Editing an antibody Fv against a plant TFIIB

The target was TFIIB from the Cannabaceae, or possibly one domain of it, a transcription factor that helps position RNA polymerase II at promoters. The site spanned a helical surface of mixed charge, a hydrophobic patch and an arginine-rich loop.

The target sequence was: MNNRAVKAAQEAFWNAKMLHIGTESYMAAIIYIITQLSDDKKPLKDISVATGVAEETIIDSYRRLYPFVSRIIPKWYSKEEDLKNLRCPRSRAKTEAGIYRSF

The starting antibody was: VH: EVKLVESGGGLVQPGGSLRLSCATSGFPIEFFGMAWVRQPPGKALEWLAFIRPGYPEDTTDYSASVKGRFTISRDNSQSILYLQMNTLRAEDSATYYCARIEIYGPIKSYWGQGTLVTVSA VL: QVLMTQTPLSLPVSLGDQASISCRSSQSLVDEYGYNYLEWYLQKPGQSPKLLIYKASRRASGVPDRFSGSGSGTDFTLKISRVEAEDLGVYYCFQNLYEPGTFGGGTKLEIK

Predicted structure:
């Protein structure tokens, strides 16, 4: 992750903490989100290996943070239009069995 | 300390309307999913309505039994969750609970004490 | 809506017995990442429900290890290894994958 991405992740972590929606355990999910907003998107497994955080924990944290991305991701790093391209970790799109709940 | 207190229950005639309130404290409600759940006397719990943070906006969902008749909403500045109940029927008689349910991290669920709604002719 | 079927409806036990409660869903509760979104709640008489188990097998904060959850897909089980008086009440399964969430019909754990 380049210096620009590291700074963005640190600011996003602080923003989540100040809004009372994140803890230190959320840093891996924030890193994942930051990479998904970049030209060098990293798969979940790569973040898990690099951070030592289980993939399940990263996914749970991503689901918790996703509704607040416009409030936690620095505007200098990603515009609102680009945030809309972020993959929803649990889409409201209908499946054959119904609509998934988000958290 | 997280606290939830329901109010606004009472006796109402069929076809009538009632608005339940859930006063909350100890957390900023705009950042959490919140639900209404009811329980008729001596019967099972029934999930009714859910409001949650979403992107770009909050989302809601309803059980089939109340969709189109009940509306969940909240006032984030006052920390109050609402359930507007219209076109009430005898089968809507129950104790109504509000809840904040959190299912990852240090996992707990937070529920109020309930408020009784009786729909009787 | 996803139908949740619990068996038995009533489970009489003696204190110290093992207890086993079944929950079956009409749809698979496995998400796209392989995790089961099935919860278990206990409602003691006169009280609000309390969460026991989430993601089918994980104990909530403060829940004793005599409670264990298992199962995947559509078939789930809650086990209590040694029933204590404080465990009596009505147990509900709840699916947390599809809108709207849905409870099972409940299983009353009571003394013989």
């Amino acid at each position: 992750m380049n210096n620009r991405a590291v700074k963005a992740a640190q600011e996003a972590f602080w923003n989540a903490k100040m809004l009372h929606i994140g803890t230190e355990s959320y840093m891996a999910a924030i890193i994942y989100i930051i990479t998904q907003l970049s030209d060098d998107k990293k798969p979940l497994k790569d973040i898990s290996v690099a951070t030592g955080v289980a993939e399940e924990t990263i996914i749970d944290s991503y689901r918790r943070l996703y509704p607040f991305v416009s409030r936690i991701i620095p505007k200098w790093y990603s515009k609102e239009e680009d945030l809309k391209n972020l993959r929803c970790p649990r889409s409201r799109a209908k499946t054959e069995a119904g609509i998934y709940r988000s958290f | 300390e997280v606290k939830l207190v329901e109010s606004g229950g009472g006796l109402v005639q069929p076809g009538g309307s009632l608005r339940l309130s859930c006063a909350t404290s100890g957390f900023p409600i705009e950042f959490f999913g919140m639900a209404w759940v009811r329980q008729p006397p001596g019967k099972a719990l029934e999930w009714l309505a859910f409001i949650r943070p979403g992107y770009p906006e909050d989302t809601t969902d309803y059980s089939a039994s109340v969709k189109g008749r009940f509306t969940i909403s909240r006032d984030n500045s006052q920390s109050i969750l609402y359930l507007q109940m219209n076109t009430l029927r005898a089968e809507d008689s129950a104790t109504y609970y509000c809840a904040r349910i959190e299912i990852y991290g240090p996992i707990k669920s937070y529920w109020g004490q309930g408020t009784l709604v009786t729909v009787s002719a | 809506q996803v139908l949740m079927t619990q068996t038995p409806l009533s489970l009489p036990v003696s204190l110290g017995d093992q207890a086993s409660i079944s929950c079956r869903s009409s749809q698979s509760l496995v998400d796209e990442y392989g995790y089961n979104y099935l919860e278990w709640y206990l409602q003691k008489p006169g009280q609000s429900p309390k969460l026991l188990i989430y993601k089918a097998s994980r104990r909530a904060s403060g829940v004793p290890d005599r409670f264990s959850g298992s199962g995947s897909g559509t078939d789930f089980t809650l086990k209590i290894s040694r029933v204590e008086a404080e465990d009596l009440g009505v147990y509900y399964c709840f699916q947390n994958l599809y809108e709207p969430g849905t409870f099972g019909g409940g299983t009353k754990l009571e003394i013989k």

Residues were numbered sequentially along each chain, not by an antibody scheme, and binder residues are labelled heavy or light. Nothing was measured: every structure and every effect on binding was a model's prediction.

1. We assessed light E99→M, and the binder was predicted to fall far short of the start, our first working design. In CDR-L3, the glutamate had formed a salt bridge with target R92, a backbone hydrogen bond with target I99, and packing contacts with target I99 and R101. Methionine offered similar length without the charge, and the complex could no longer be modelled reliably. This basic loop probably favored an acidic partner.

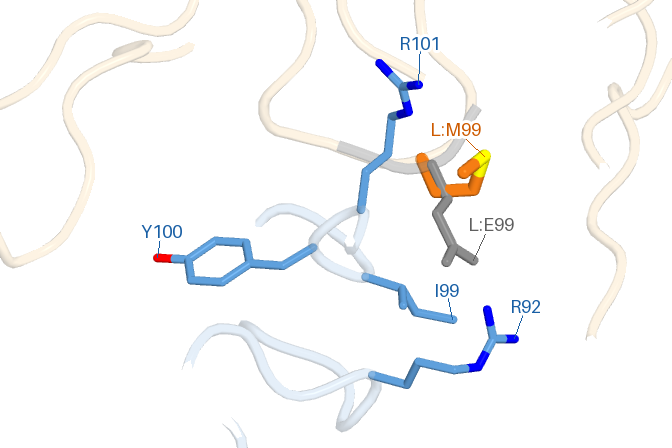
Light E99→M laid onto the earlier pose near target R92, I99, Y100 and R101, with the old side chain gray, the new one orange and the target blue. In every panel, a dashed line is a polar contact in that particular model; the text follows the consensus of the predictions, so the two can differ.

2. Heavy F31→N with heavy P53→I left the binder, by prediction, binding much less tightly than the working design. The CDR-H1 phenylalanine had rested against target I21, F68 and R71, its backbone hydrogen-bonded to target R64, while the CDR-H2 proline lay on target P67 and F68. No trustworthy arrangement emerged afterward. A polar asparagine may have suited this hydrophobic patch poorly, or losing proline may have loosened the loop; the pair could not tell us which.

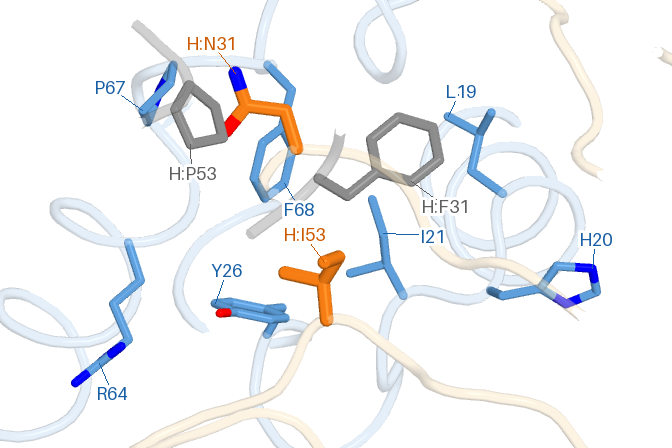
Heavy F31→N and P53→I with target I21, R64, P67 and F68.

3. Once heavy F32→L was made, the binder was expected to grip more loosely than the working design. This CDR-H1 ring had only grazed target R64, and the leucine version had no dependable placement, so contacts explained little. Perhaps a flat ring supported the loop better than a branched side chain.

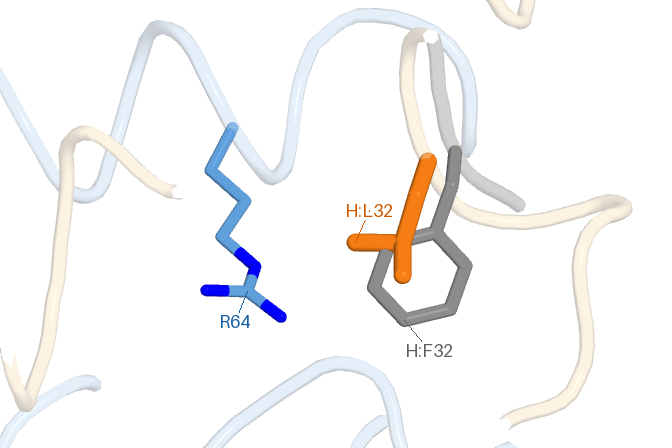
Heavy F32→L beside target R64.

4. The design carrying heavy T59→Y showed a large loss in computed affinity. The CDR-H2 threonine had leaned on target R92; with tyrosine, the binder's position became uncertain. A bulky ring may have crowded this edge of the interface.

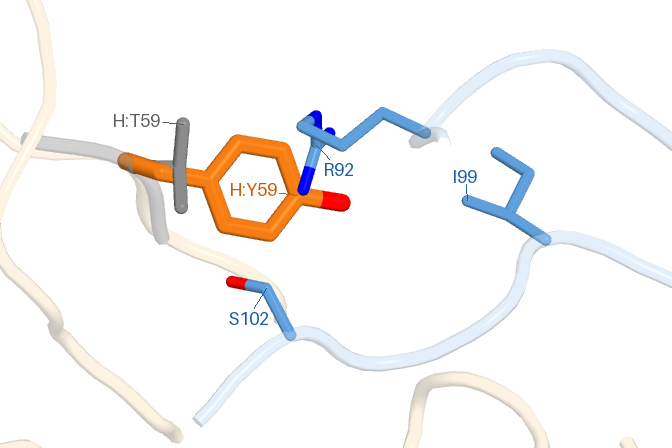
Heavy T59→Y laid onto the earlier pose, with target R92, I99 and S102.

5. With light E99→K and light G101→P in place, the modelled binder did far worse than the working design. In CDR-L3, lysine reversed the charge that had paired with target R92, and proline constrained a position that had just brushed target R101. The new contacts could not be established. Repulsion and backbone strain were both plausible, but neither was isolated.

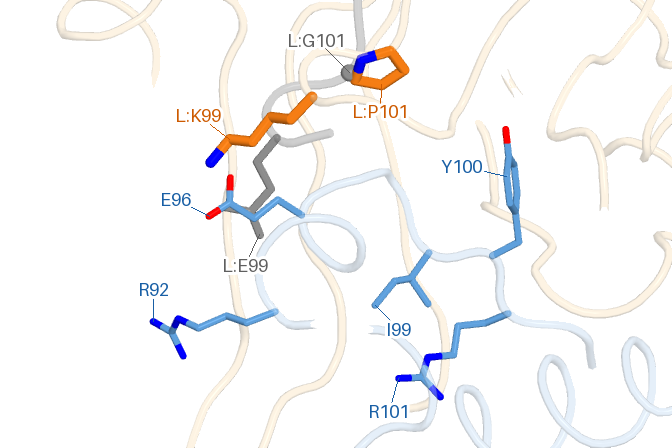
Light E99→K and G101→P with target R92, I99, Y100 and R101.

6. When introduced together, light Y35→E and light Y37→W severely impaired predicted binding. In CDR-L1, light Y35 had lain against target E56 and hydrogen-bonded to its backbone, while light Y37 had hydrogen-bonded to target R63 and touched target R90 and F103. The edited binder found no convincing fit. Placing an acid beside an acid could have caused this, as could the bulk of tryptophan.

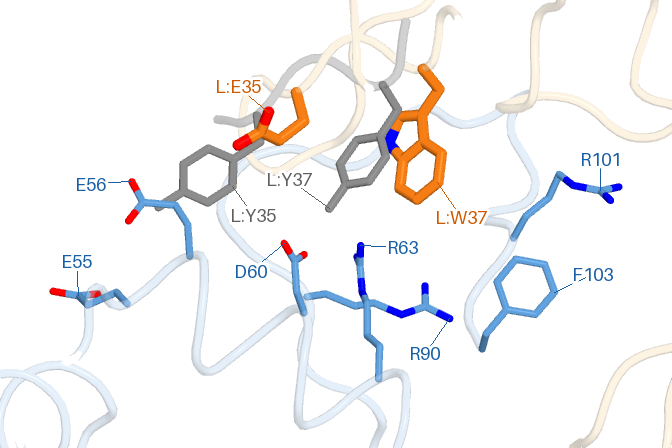
Light Y35→E and Y37→W with target E56, R63, R90 and F103.

7. We assessed light G101→L, and the binder was predicted to underperform the working design. The glycine had scarcely reached target R101, and leucine's contacts remained unresolved. With so little direct contact to lose, the likelier explanation was that CDR-L3 needed glycine's small size or backbone freedom.

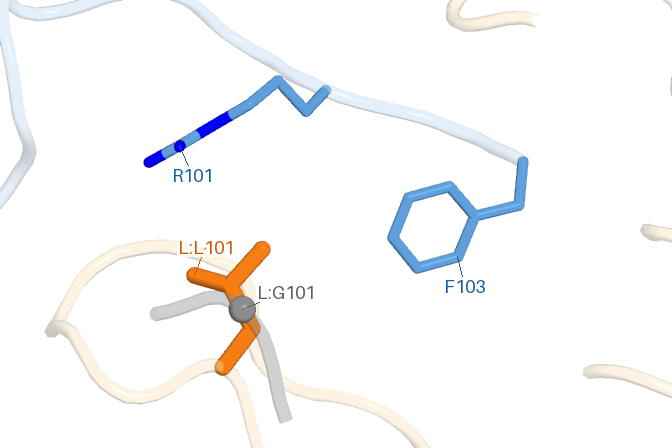
Light G101→L near target R101 and F103.

8. Light K55→Y with light G101→Q left the binder, in the model, binding far less tightly than the working design. The CDR-L2 lysine had formed salt bridges with target E56 and D60, which a neutral tyrosine could not replace. Glutamine added bulk where glycine had skimmed target R101. No reliable complex resulted, and either edit could have contributed.

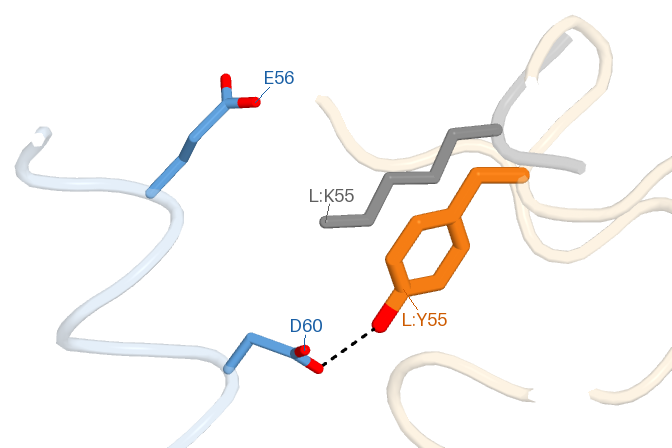
Light K55→Y with target E56 and D60.

9. Once light Y98→I and light E99→W were made, the expected grip was much looser than the working design's. The tyrosine had covered target A97, G98 and Y100, next to the glutamate's salt bridge with target R92. The pair removed a ring at one CDR-L3 position and traded charge for bulk at the next, leaving the binding geometry in doubt. That fitted a need for the acid, although isoleucine's share was unknown.

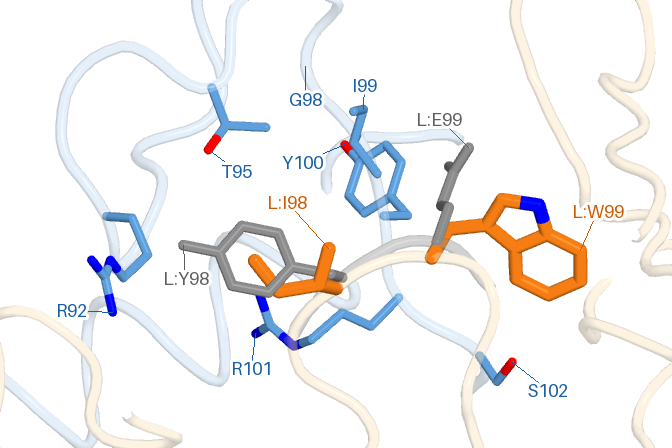
Light Y98→I and E99→W with target R92, G98, I99, Y100 and R101.

10. The design carrying light K55→D showed a large loss in predicted affinity. A negative charge replaced the positive one that had bridged target E56 and D60, and the binder could not be placed with any certainty. Because this edit came alone, it argued directly that this acidic patch favored a basic partner.

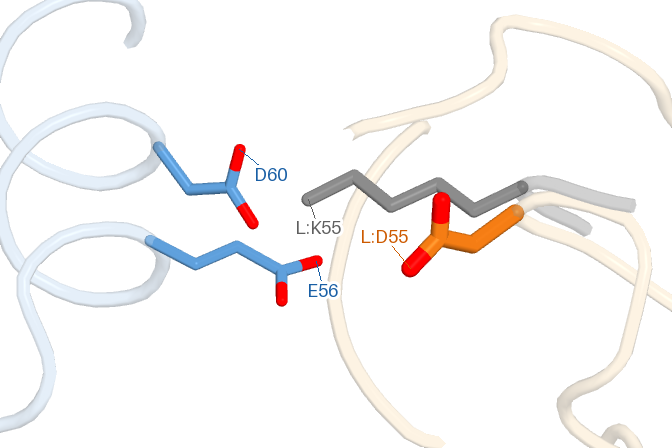
Light K55→D laid onto the earlier pose, with target E56 and D60.

11. With heavy G54→I in place, the modelled binder fell far below the working design, which was still the starting sequence. The glycine had made only glancing contact with target P67, and isoleucine gave no settled structure to inspect. Its CDR-H2 neighbors offered a clue: heavy P53 sat on the hydrophobic patch, and heavy Y55 nestled among target Y66, P67, V69, L83 and K84, hydrogen-bonding to target E80. A branched residue between them may have distorted the turn.

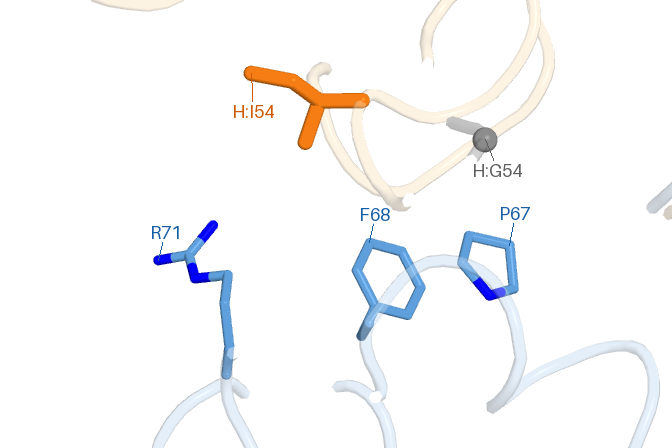
Heavy G54→I laid onto the earlier pose, with target P67, F68 and R71.

12. When introduced together, heavy T59→G and light Y37→F improved predicted binding, and this became the working design. Glycine gave up the threonine's contact with target R92. Phenylalanine, lacking the hydroxyl, lost the hydrogen bond to target R63 and merely brushed that residue. Elsewhere, heavy W47 gained contact with target R101, and light E99 with target Y100. Trimming the side chains may have let the target loop settle differently, though neither edit could be credited alone.

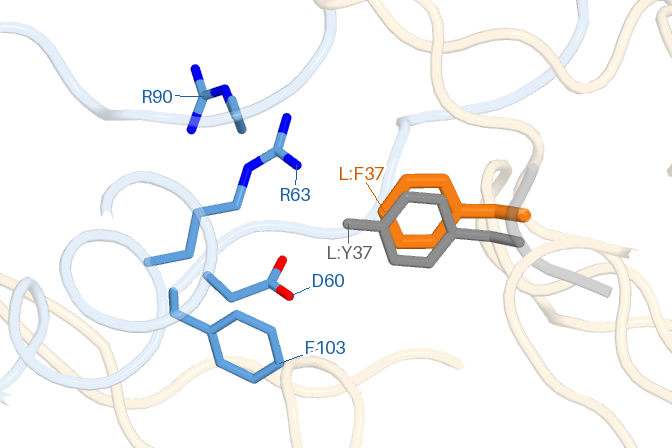
Light Y37→F with target D60, R63, R90 and F103.

13. We assessed heavy F31→L with light N96→Q; the binder was predicted to outperform the working design, and both edits were kept. Leucine preserved the packing against target I21 and F68 and the backbone hydrogen bond to target R64, but let go of target L19. In CDR-L3, asparagine had rested on target R101, whereas glutamine only grazed target F103. Heavy E30 also lost its salt bridge with target R71, and heavy W47 and F50 their contacts with target R101. These changes, mostly losses, did not explain the gain.

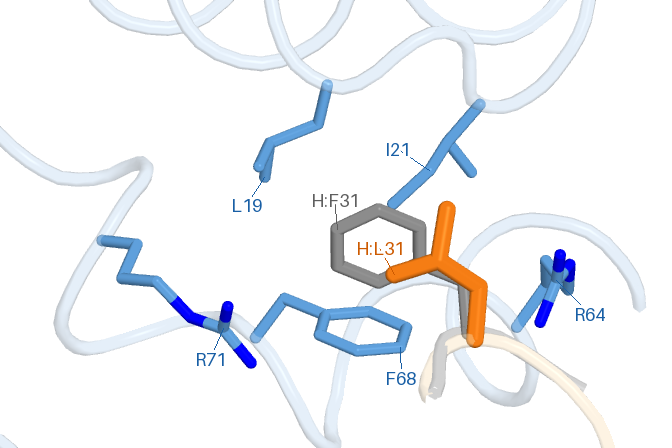
Heavy F31→L with target L19, I21, R64, F68 and R71.

14. Light L97→F with light Y98→M left the binder, by prediction, binding about as tightly as the working design, so neither was kept. The leucine had by then no consistent partner, and phenylalanine reached target S91, R92 and F103. Methionine, however, surrendered the tyrosine's contacts with target T95 and Y100. A gain and a loss within CDR-L3 may have cancelled.

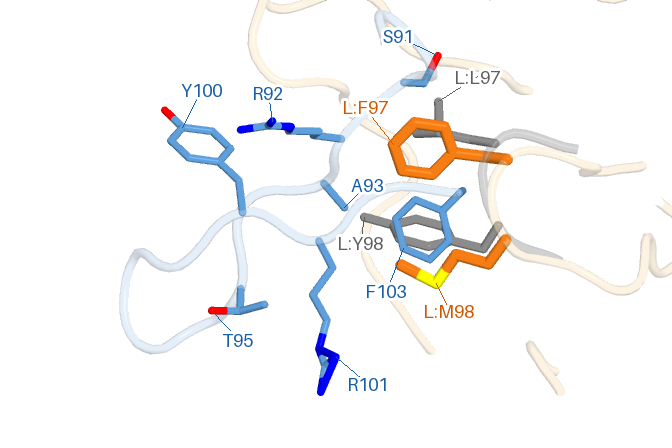
Light L97→F and Y98→M with target S91, R92, T95, Y100 and F103.

15. Once heavy F32→Y was made, the binder was expected to grip more tightly than the working design, and the edit was kept. Where phenylalanine had hardly met target R64, tyrosine packed against it. Farther away, light V30 gained a backbone hydrogen bond with target K94, and light E32 a contact with target Y100. Taken with the earlier leucine result, this suggested that the position favored an aromatic ring, and that a polar tip suited the nearby arginine.

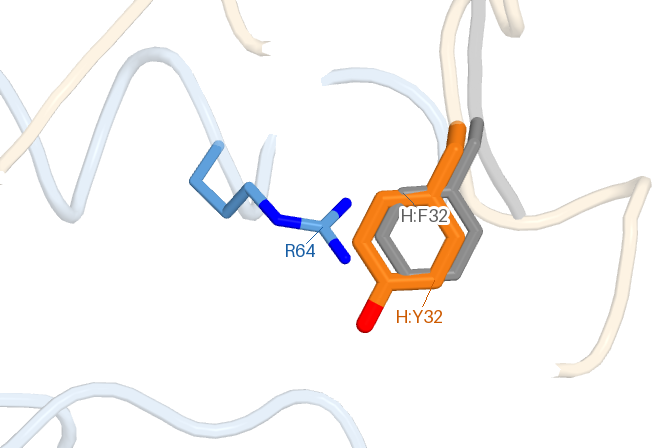
Heavy F32→Y beside target R64.

Design 15 was the best overall, carrying heavy F31→L, F32→Y and T59→G with light Y37→F and N96→Q. Its interface was modelled with confidence, and it was predicted to bind far better than the start.

Its sequence was: VH: EVKLVESGGGLVQPGGSLRLSCATSGFPIELYGMAWVRQPPGKALEWLAFIRPGYPEDGTDYSASVKGRFTISRDNSQSILYLQMNTLRAEDSATYYCARIEIYGPIKSYWGQGTLVTVSA VL: QVLMTQTPLSLPVSLGDQASISCRSSQSLVDEYGYNFLEWYLQKPGQSPKLLIYKASRRASGVPDRFSGSGSGTDFTLKISRVEAEDLGVYYCFQQLYEPGTFGGGTKLEIK

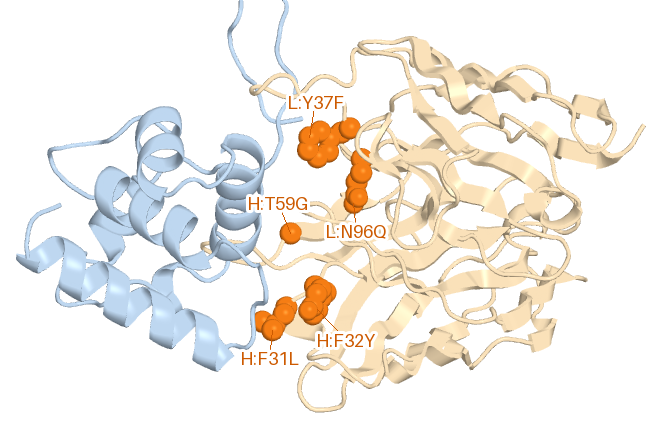
The whole final complex, with the target pale blue, the binder pale orange and the side chains that differ from the start as orange spheres.

So what did this target want? The predictions favored matched charges on the light chain: basic light K55 and R58 facing the acidic patch at target E56 and D60, and acidic light D31, E32 and E99 facing target R63, R87 and R90. Partners in the target's basic loop shifted between models, so the charge preference was more credible than any exact pairing there. Light Y33 and Y35 and heavy Y104 added aromatic packing along the target helix.

On the heavy chain, the predictions favored hydrophobic L31 and P53 around target F68, tyrosine at heavy 32 against target R64, and heavy Y55 reaching target E80. Glycine at heavy 59 with phenylalanine at light 37 was favored only as a pair, as was leucine at heavy 31 with glutamine at light 96. The changes to avoid, by these predictions, were removing or reversing the charges at light 55 and 99, losing the ring at heavy 32, and adding bulk at heavy 54, heavy 59 or light 101.